The target is the GST C-terminal domain of glutathione S-transferase U25 from Arabidopsis thaliana.

Target sequence: DPYQRAQAKFWGDFIDKKVYASARLIWGAKGEEHEAGKKEFIEILKTLESELGDKTYFGGETFGYVDIALIGFYSWFEAYEKFGSFSIEAECPKLIAWGKRCVERESVAKSLPDSEKIIKF

Starting nanobody, numbered sequentially along the chain: EVQLLESGGGEVQPGGSLRLSCAASGFTVEDAVMHWYRQAPGKQREWVSTILTLGTTVYASSVKGRFTISRDNAKNTLYLQMSSLRAEDTAVYYCAKDEGEGPGPGLDYYWGQGTLVTVKP

Structure prediction before any mutation:
Amino acid sequence: DPYQRAQAKFWGDFIDKKVYASARLIWGAKGEEHEAGKKEFIEILKTLESELGDKTYFGGETFGYVDIALIGFYSWFEAYEKFGSFSIEAECPKLIAWGKRCVERESVAKSLPDSEKIIKF
Amino acid sequence: EVQLLESGGGEVQPGGSLRLSCAASGFTVEDAVMHWYRQAPGKQREWVSTILTLGTTVYASSVKGRFTISRDNAKNTLYLQMSSLRAEDTAVYYCAKDEGEGPGPGLDYYWGQGTLVTVKP
């Protein structure tokens, strides 16, 4: 479906650029830069949560390209929460539920680093 | 290849204004967290301002209210509008882009060559 392919490309690019850039400021910056990075990161995740809506995955019934792009960041969420002193689940509960659904898939679970190892990073 | 080229520096009287430009290539300015830094003679390079990917701007307390960071995405150019300039604003001003790999920590930057701003005593 051309519409779905265009949407997947848009959201994949959105994640690769926006999630990445804001997340780096949460643990790499101080003061007002850190707070701005955290604020934008939360806004970006809320935008993604709105696009997810009530769907099981971003691809609808199937785990797709946008899910692949975002799930790579999911294993870092605990680190972001620790360094930013906030709760992603409080801000974006549907995304946390989505992440839990995704990691129950064997292919995803084998691909993701342990969050405890990420925090030591 | 990421390149940053600053321009617009010069001599100005106290209370005057200048607009600095940073022409970027090798990446899209809108997709990056972009910074201005400055280095006065004999001093360490100090942070001036940052613009985040969603457009949030932050400023060092010493320039807040006097400087405005902005970008023109069509020209792929970052700006720093400086007003109410003071002698202590005399410095070489640098444009910077985060140099990052993966979602982990890392605050290395790509730097431009700088443009000199001199505010006459």

All structures and binding changes here are computational predictions, with no measurement to confirm them.

The first design swaps the binder's threonine 50 to asparagine, glycine 102 to isoleucine and glycine 104 to tryptophan. Predicted affinity falls. In the starting nanobody, Thr50 in the CDR2 loop hydrogen-bonds to target Glu33, while the two CDR3 glycines skim target Tyr20, Trp27 and Trp76. Bulky replacements may strain that loop, but the new complex is too uncertain to tell.

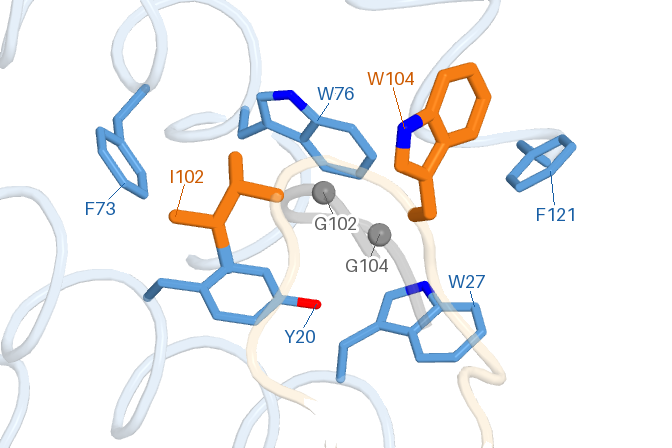
Glycine 102 to isoleucine and glycine 104 to tryptophan, with old side chains gray, new ones orange and target residues, including Tyr20, Trp27 and Trp76, blue. Each close-up shows one of several predicted models, with close polar atoms joined by dashes; the text goes by what most predictions agree on, which may be fewer bonds.

Again from the start, threonine 50 to histidine, proline 105 to isoleucine and glycine 106 to glutamine make the modelled interaction much weaker. Besides the bond to target Glu33, this puts two CDR3 contacts at risk: Pro105 against target Trp27 and Phe121, and Gly106's backbone hydrogen bond to target Arg24. No reliable binding arrangement emerges.

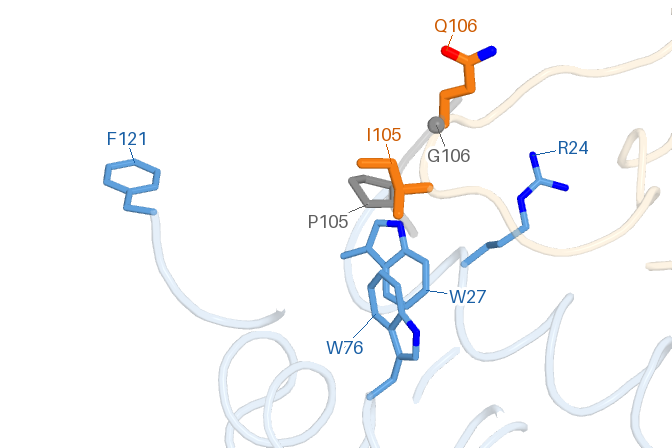
Proline 105 to isoleucine and glycine 106 to glutamine, with target Arg24, Trp27 and Phe121.

Valine 33 to isoleucine, leucine 52 to asparagine and proline 103 to methionine are together predicted to be very harmful. Originally, Val33 in CDR1 and Leu52 in CDR2 both meet target Leu25, while Pro103 rests on target Phe73 and Trp76. Polar asparagine may suit the greasy Leu25 poorly, though the new contacts cannot be placed.

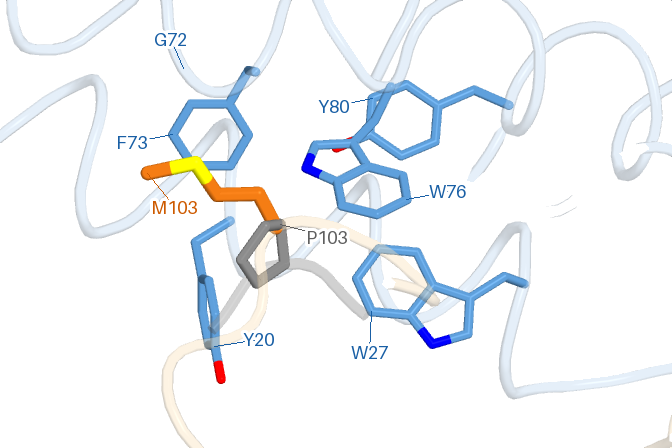
Proline 103 to methionine, with target Tyr20, Trp27, Phe73 and Trp76.

With threonine 56 to isoleucine, valine 58 to lysine and glycine 104 to aspartate, predicted affinity falls sharply. Isoleucine lacks the hydroxyl that Thr56 in CDR2 uses to hydrogen-bond to target Glu40. Lysine might seem a good match for target Glu32 and Glu33, where Val58 sits, yet the combination finds no convincing fit.

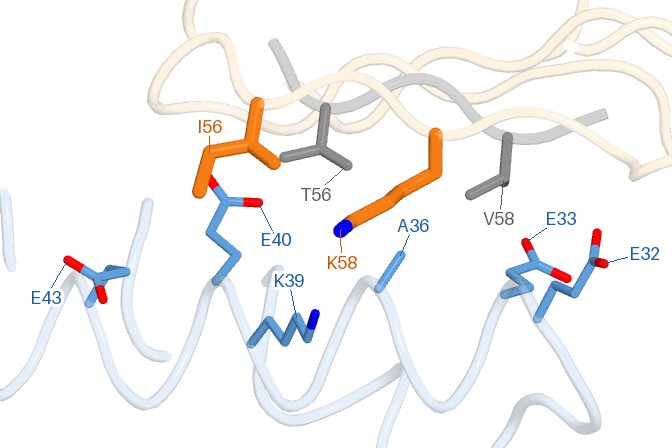
Threonine 56 to isoleucine and valine 58 to lysine, with target Glu32, Glu33 and Glu40.

Next come aspartate 31 to tyrosine, leucine 52 to threonine and proline 105 to asparagine, and the modelled interaction gets far weaker. Tyrosine cannot keep the salt bridge from Asp31 in CDR1 to target Lys17. The other swaps put polar groups where nonpolar ones meet target Leu25 and Trp27. Without a dependable structure, any of these could be responsible. The start remains the running best.

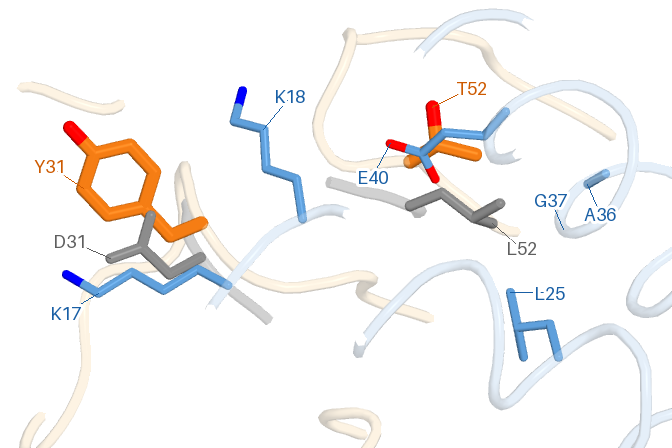
Leucine 52 to threonine and aspartate 31 to tyrosine, with target Lys17, Leu25 and Glu40.

Two CDR1 swaps, alanine 32 to tyrosine and valine 33 to isoleucine, make predicted affinity rise. Ala32 has no consistent partner, whereas Tyr32 just reaches target Lys17. Ile33 keeps valine's contacts with target Ala21 and Leu25, perhaps filling that nonpolar patch better. Meanwhile, binder His35, Trp47 and Thr50 lose contacts with target Glu33, so the gain is only partly explained. This becomes the running best.

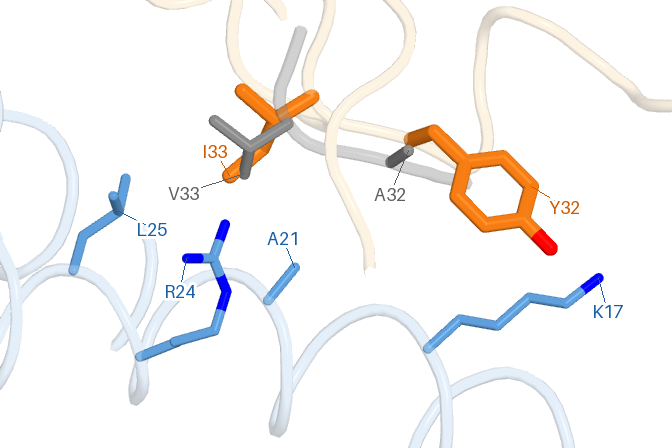
Valine 33 to isoleucine and alanine 32 to tyrosine, with target Lys17, Ala21 and Leu25.

Adding threonine 53 to phenylalanine, valine 58 to alanine and glycine 100 to valine makes the modelled interaction stronger. Phe53 in CDR2 retains the backbone bond to target Glu40 and now lies against target Lys17, Lys18 and Ala21, plausibly because lysine's long carbon chain can support a ring. Val100 gains a contact with target Tyr20.

Ala58 still touches target Glu32 and Glu33. Its smaller size may let neighbours approach, since binder Trp47, Tyr59 and Lys64 gain contacts with those glutamates. Although binder Asp31 loses its salt bridge, all three swaps carry forward.

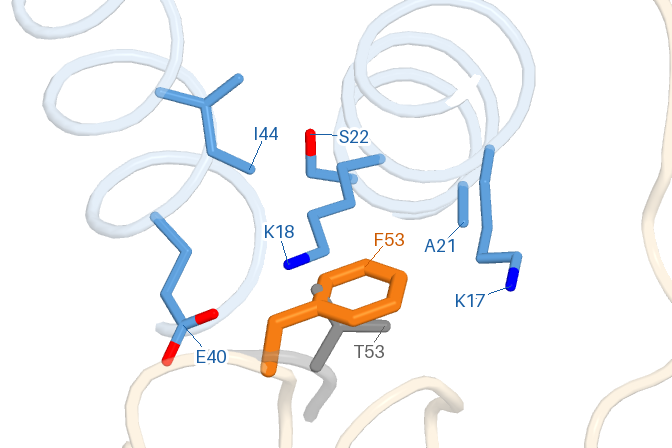
Threonine 53 to phenylalanine, with target Lys17, Lys18, Ala21 and Glu40.

In CDR3, glutamate 101 to tryptophan and glycine 102 to methionine leave predicted affinity about the same. The old residues contribute little contact, and the larger ones only graze target Tyr20, with Met102 also brushing target Arg24. Neither swap is kept.

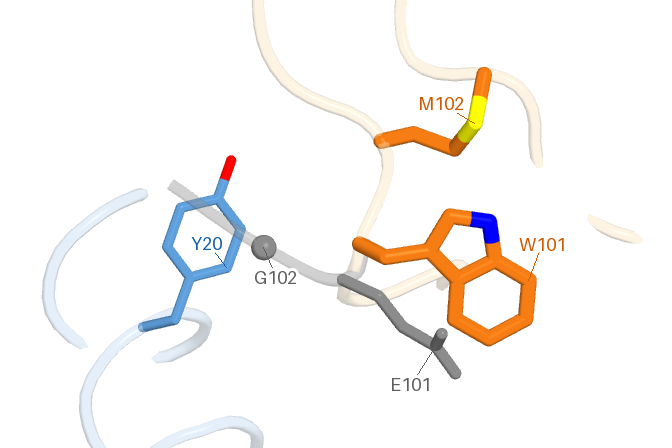
Glycine 102 to methionine and glutamate 101 to tryptophan, with target Tyr20 and the old binder overlaid on the new pose.

Also in CDR3, aspartate 98 to tryptophan, valine 100 to lysine and proline 105 to phenylalanine are predicted to be helpful. Position 98 trades a salt bridge with target Arg24 for packing against target Tyr20 and Ala21. Lys100 stays on target Tyr20, and Phe105 takes over proline's place on target Trp27. Broad rings probably suit this aromatic surface, though no single swap can claim the gain. This is the new running best.

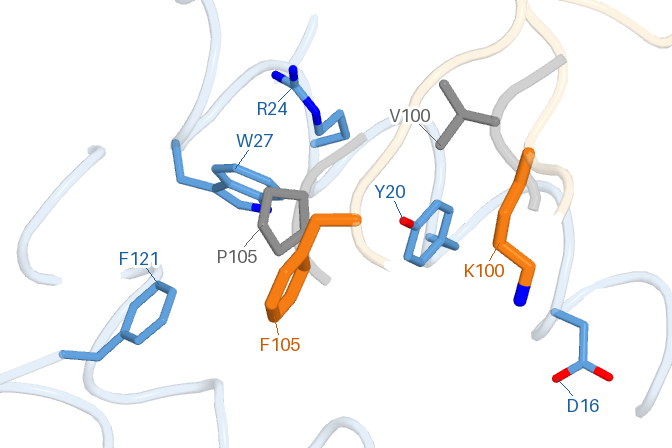
Proline 105 to phenylalanine and valine 100 to lysine, with target Tyr20, Arg24 and Trp27.

The modelled interaction holds roughly steady with histidine 35 to lysine, leucine 54 to asparagine and leucine 107 to methionine. Lys35 turns a hydrogen bond with target Glu33 into a salt bridge, Asn54 hydrogen-bonds to target Glu43 where leucine only leans on it, and Met107 extends from target Arg24 to Tyr20 and Ala21. Losses may offset these gains: binder Gly55 and Thr56 give up backbone bonds to target Glu40, and Ile33 leaves target Leu25. The running best stands.

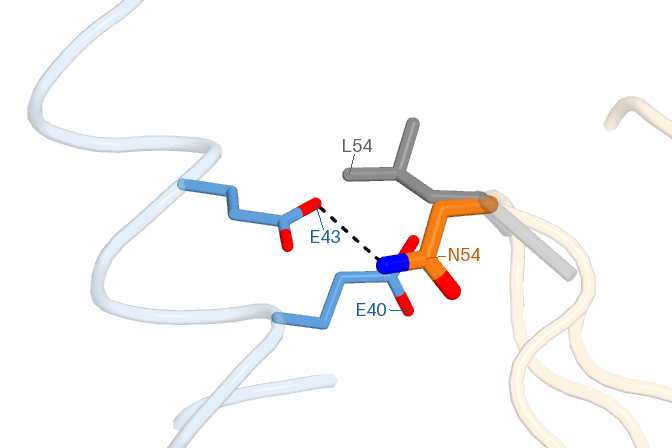
Leucine 54 to asparagine, with target Glu40 and Glu43.

After leucine 52 to phenylalanine, lysine 100 to phenylalanine and phenylalanine 105 to isoleucine, predicted affinity falls steeply. Leu52 nestles among target Leu25, Ala36 and Glu40, where a rigid ring may not fit, and Ile105 offers target Trp27 no ring at all. Both ideas are tentative, as the binder's placement is unresolved.

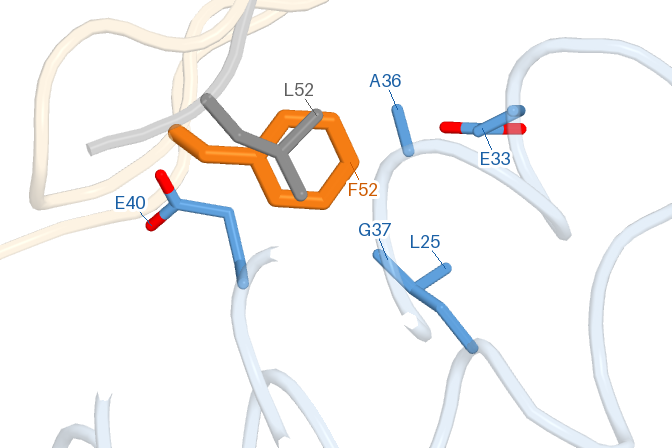
Leucine 52 to phenylalanine, with target Leu25, Ala36 and Glu40.

Alanine 58 to valine, tryptophan 98 to aspartate and phenylalanine 105 to proline make the modelled interaction much weaker. They remove the aromatic partners of target Tyr20 and Trp27 and add bulk beside target Glu32, leaving no trustworthy complex. All three restore starting residues, which suggests that a residue's value depends on the sequence around it.

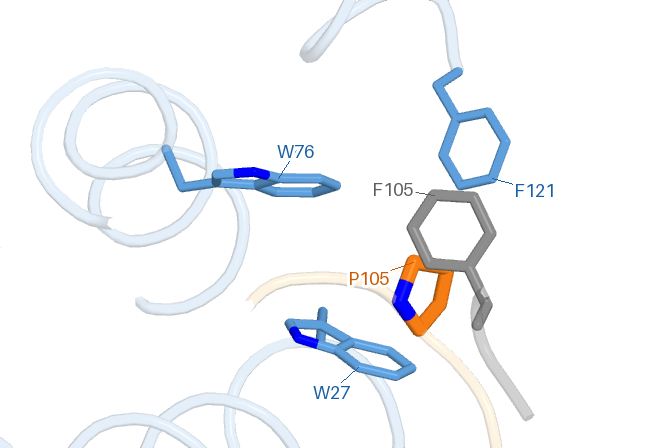
Phenylalanine 105 to proline, with target Trp27, Trp76 and Phe121 and the old binder overlaid on the new pose.

A design with leucine 54 to isoleucine, tyrosine 59 to asparagine and phenylalanine 105 to histidine is predicted to be very harmful to binding. In the running best, Leu54 touches target Glu40 and Glu43, Tyr59's backbone bonds to target Glu32, and Phe105 meets target Trp27. The swaps could reshape CDR2 or make position 105 too polar, but the new geometry is too unclear to decide.

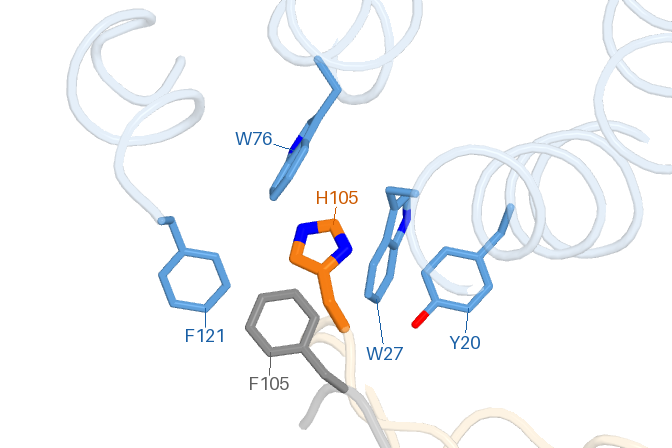
Phenylalanine 105 to histidine, with target Tyr20, Trp27 and Phe121.

Predicted affinity falls a long way with phenylalanine 53 to aspartate, alanine 58 to valine and lysine 100 to tyrosine. These alter the binder's contacts with target Lys18 and Ala21, Glu32 and Glu33, and Tyr20, respectively. No settled arrangement results, and a negative charge may be a poor substitute for Phe53's ring, even near lysines.

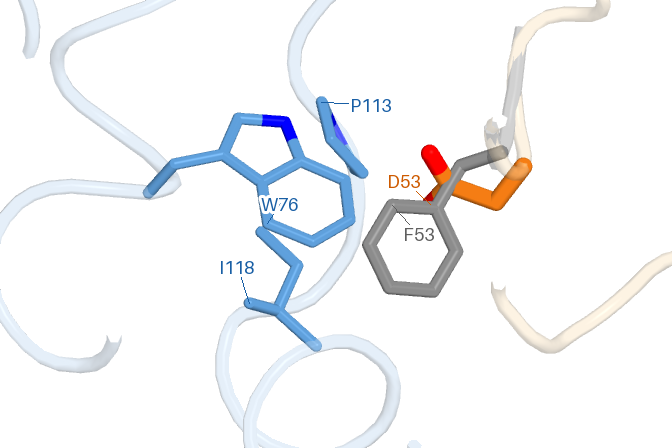
Phenylalanine 53 to aspartate, with target Trp76, Pro113 and Ile118 and the old binder overlaid on the new pose.

Combining phenylalanine 53 to aspartate, lysine 100 to glycine and phenylalanine 105 to proline makes the modelled interaction far weaker. The side chains resting on target Lys18, Ala21, Tyr20 and Trp27 all shrink. Lost packing is a plausible cause, although the new contacts are uncertain.

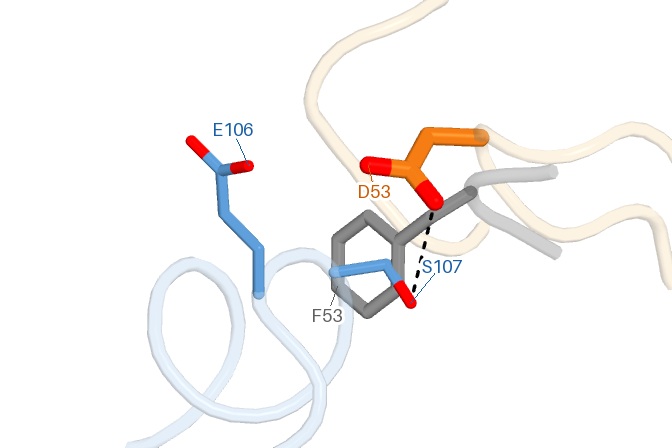
Phenylalanine 53 to aspartate, with target Glu106 and Ser107 and the old binder overlaid on the new pose.

The best design overall carries Tyr32, Ile33, Phe53, Ala58, Trp98, Lys100 and Phe105. Its predicted affinity is far above the start's, and its interface is modelled with moderate confidence.

Final sequence: EVQLLESGGGEVQPGGSLRLSCAASGFTVEDYIMHWYRQAPGKQREWVSTILFLGTTAYASSVKGRFTISRDNAKNTLYLQMSSLRAEDTAVYYCAKWEKEGPGFGLDYYWGQGTLVTVKP

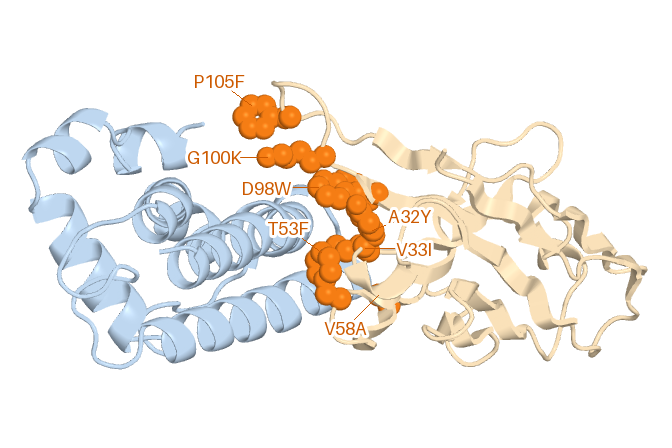
The whole final complex, with the target pale blue, the binder pale orange and side chains that differ from the start as orange spheres.

Against this target, the predictions favor nonpolar packing alongside a polar grip on its glutamates. The packing comes from aliphatic Ile33 and Leu52 around target Leu25, and from aromatic rings: Phe53 on target Lys18 and Ala21, Trp98 on target Tyr20, and Phe105 on target Trp27. The grip comes from His35 and Thr50 bonding to target Glu33, Thr56 and the CDR2 backbone bonding to target Glu40, and framework Lys64 pairing with target Glu32, with a small alanine nearby at binder position 58.

The predictions disfavor designs that replace binder Thr50, Leu52 or Thr56, put aspartate at 53, or give up Trp98 or Phe105, and extra bulk at 101 and 102 brings no clear benefit. Because every swap comes with others, these preferences are firmer for the combinations than for any single position.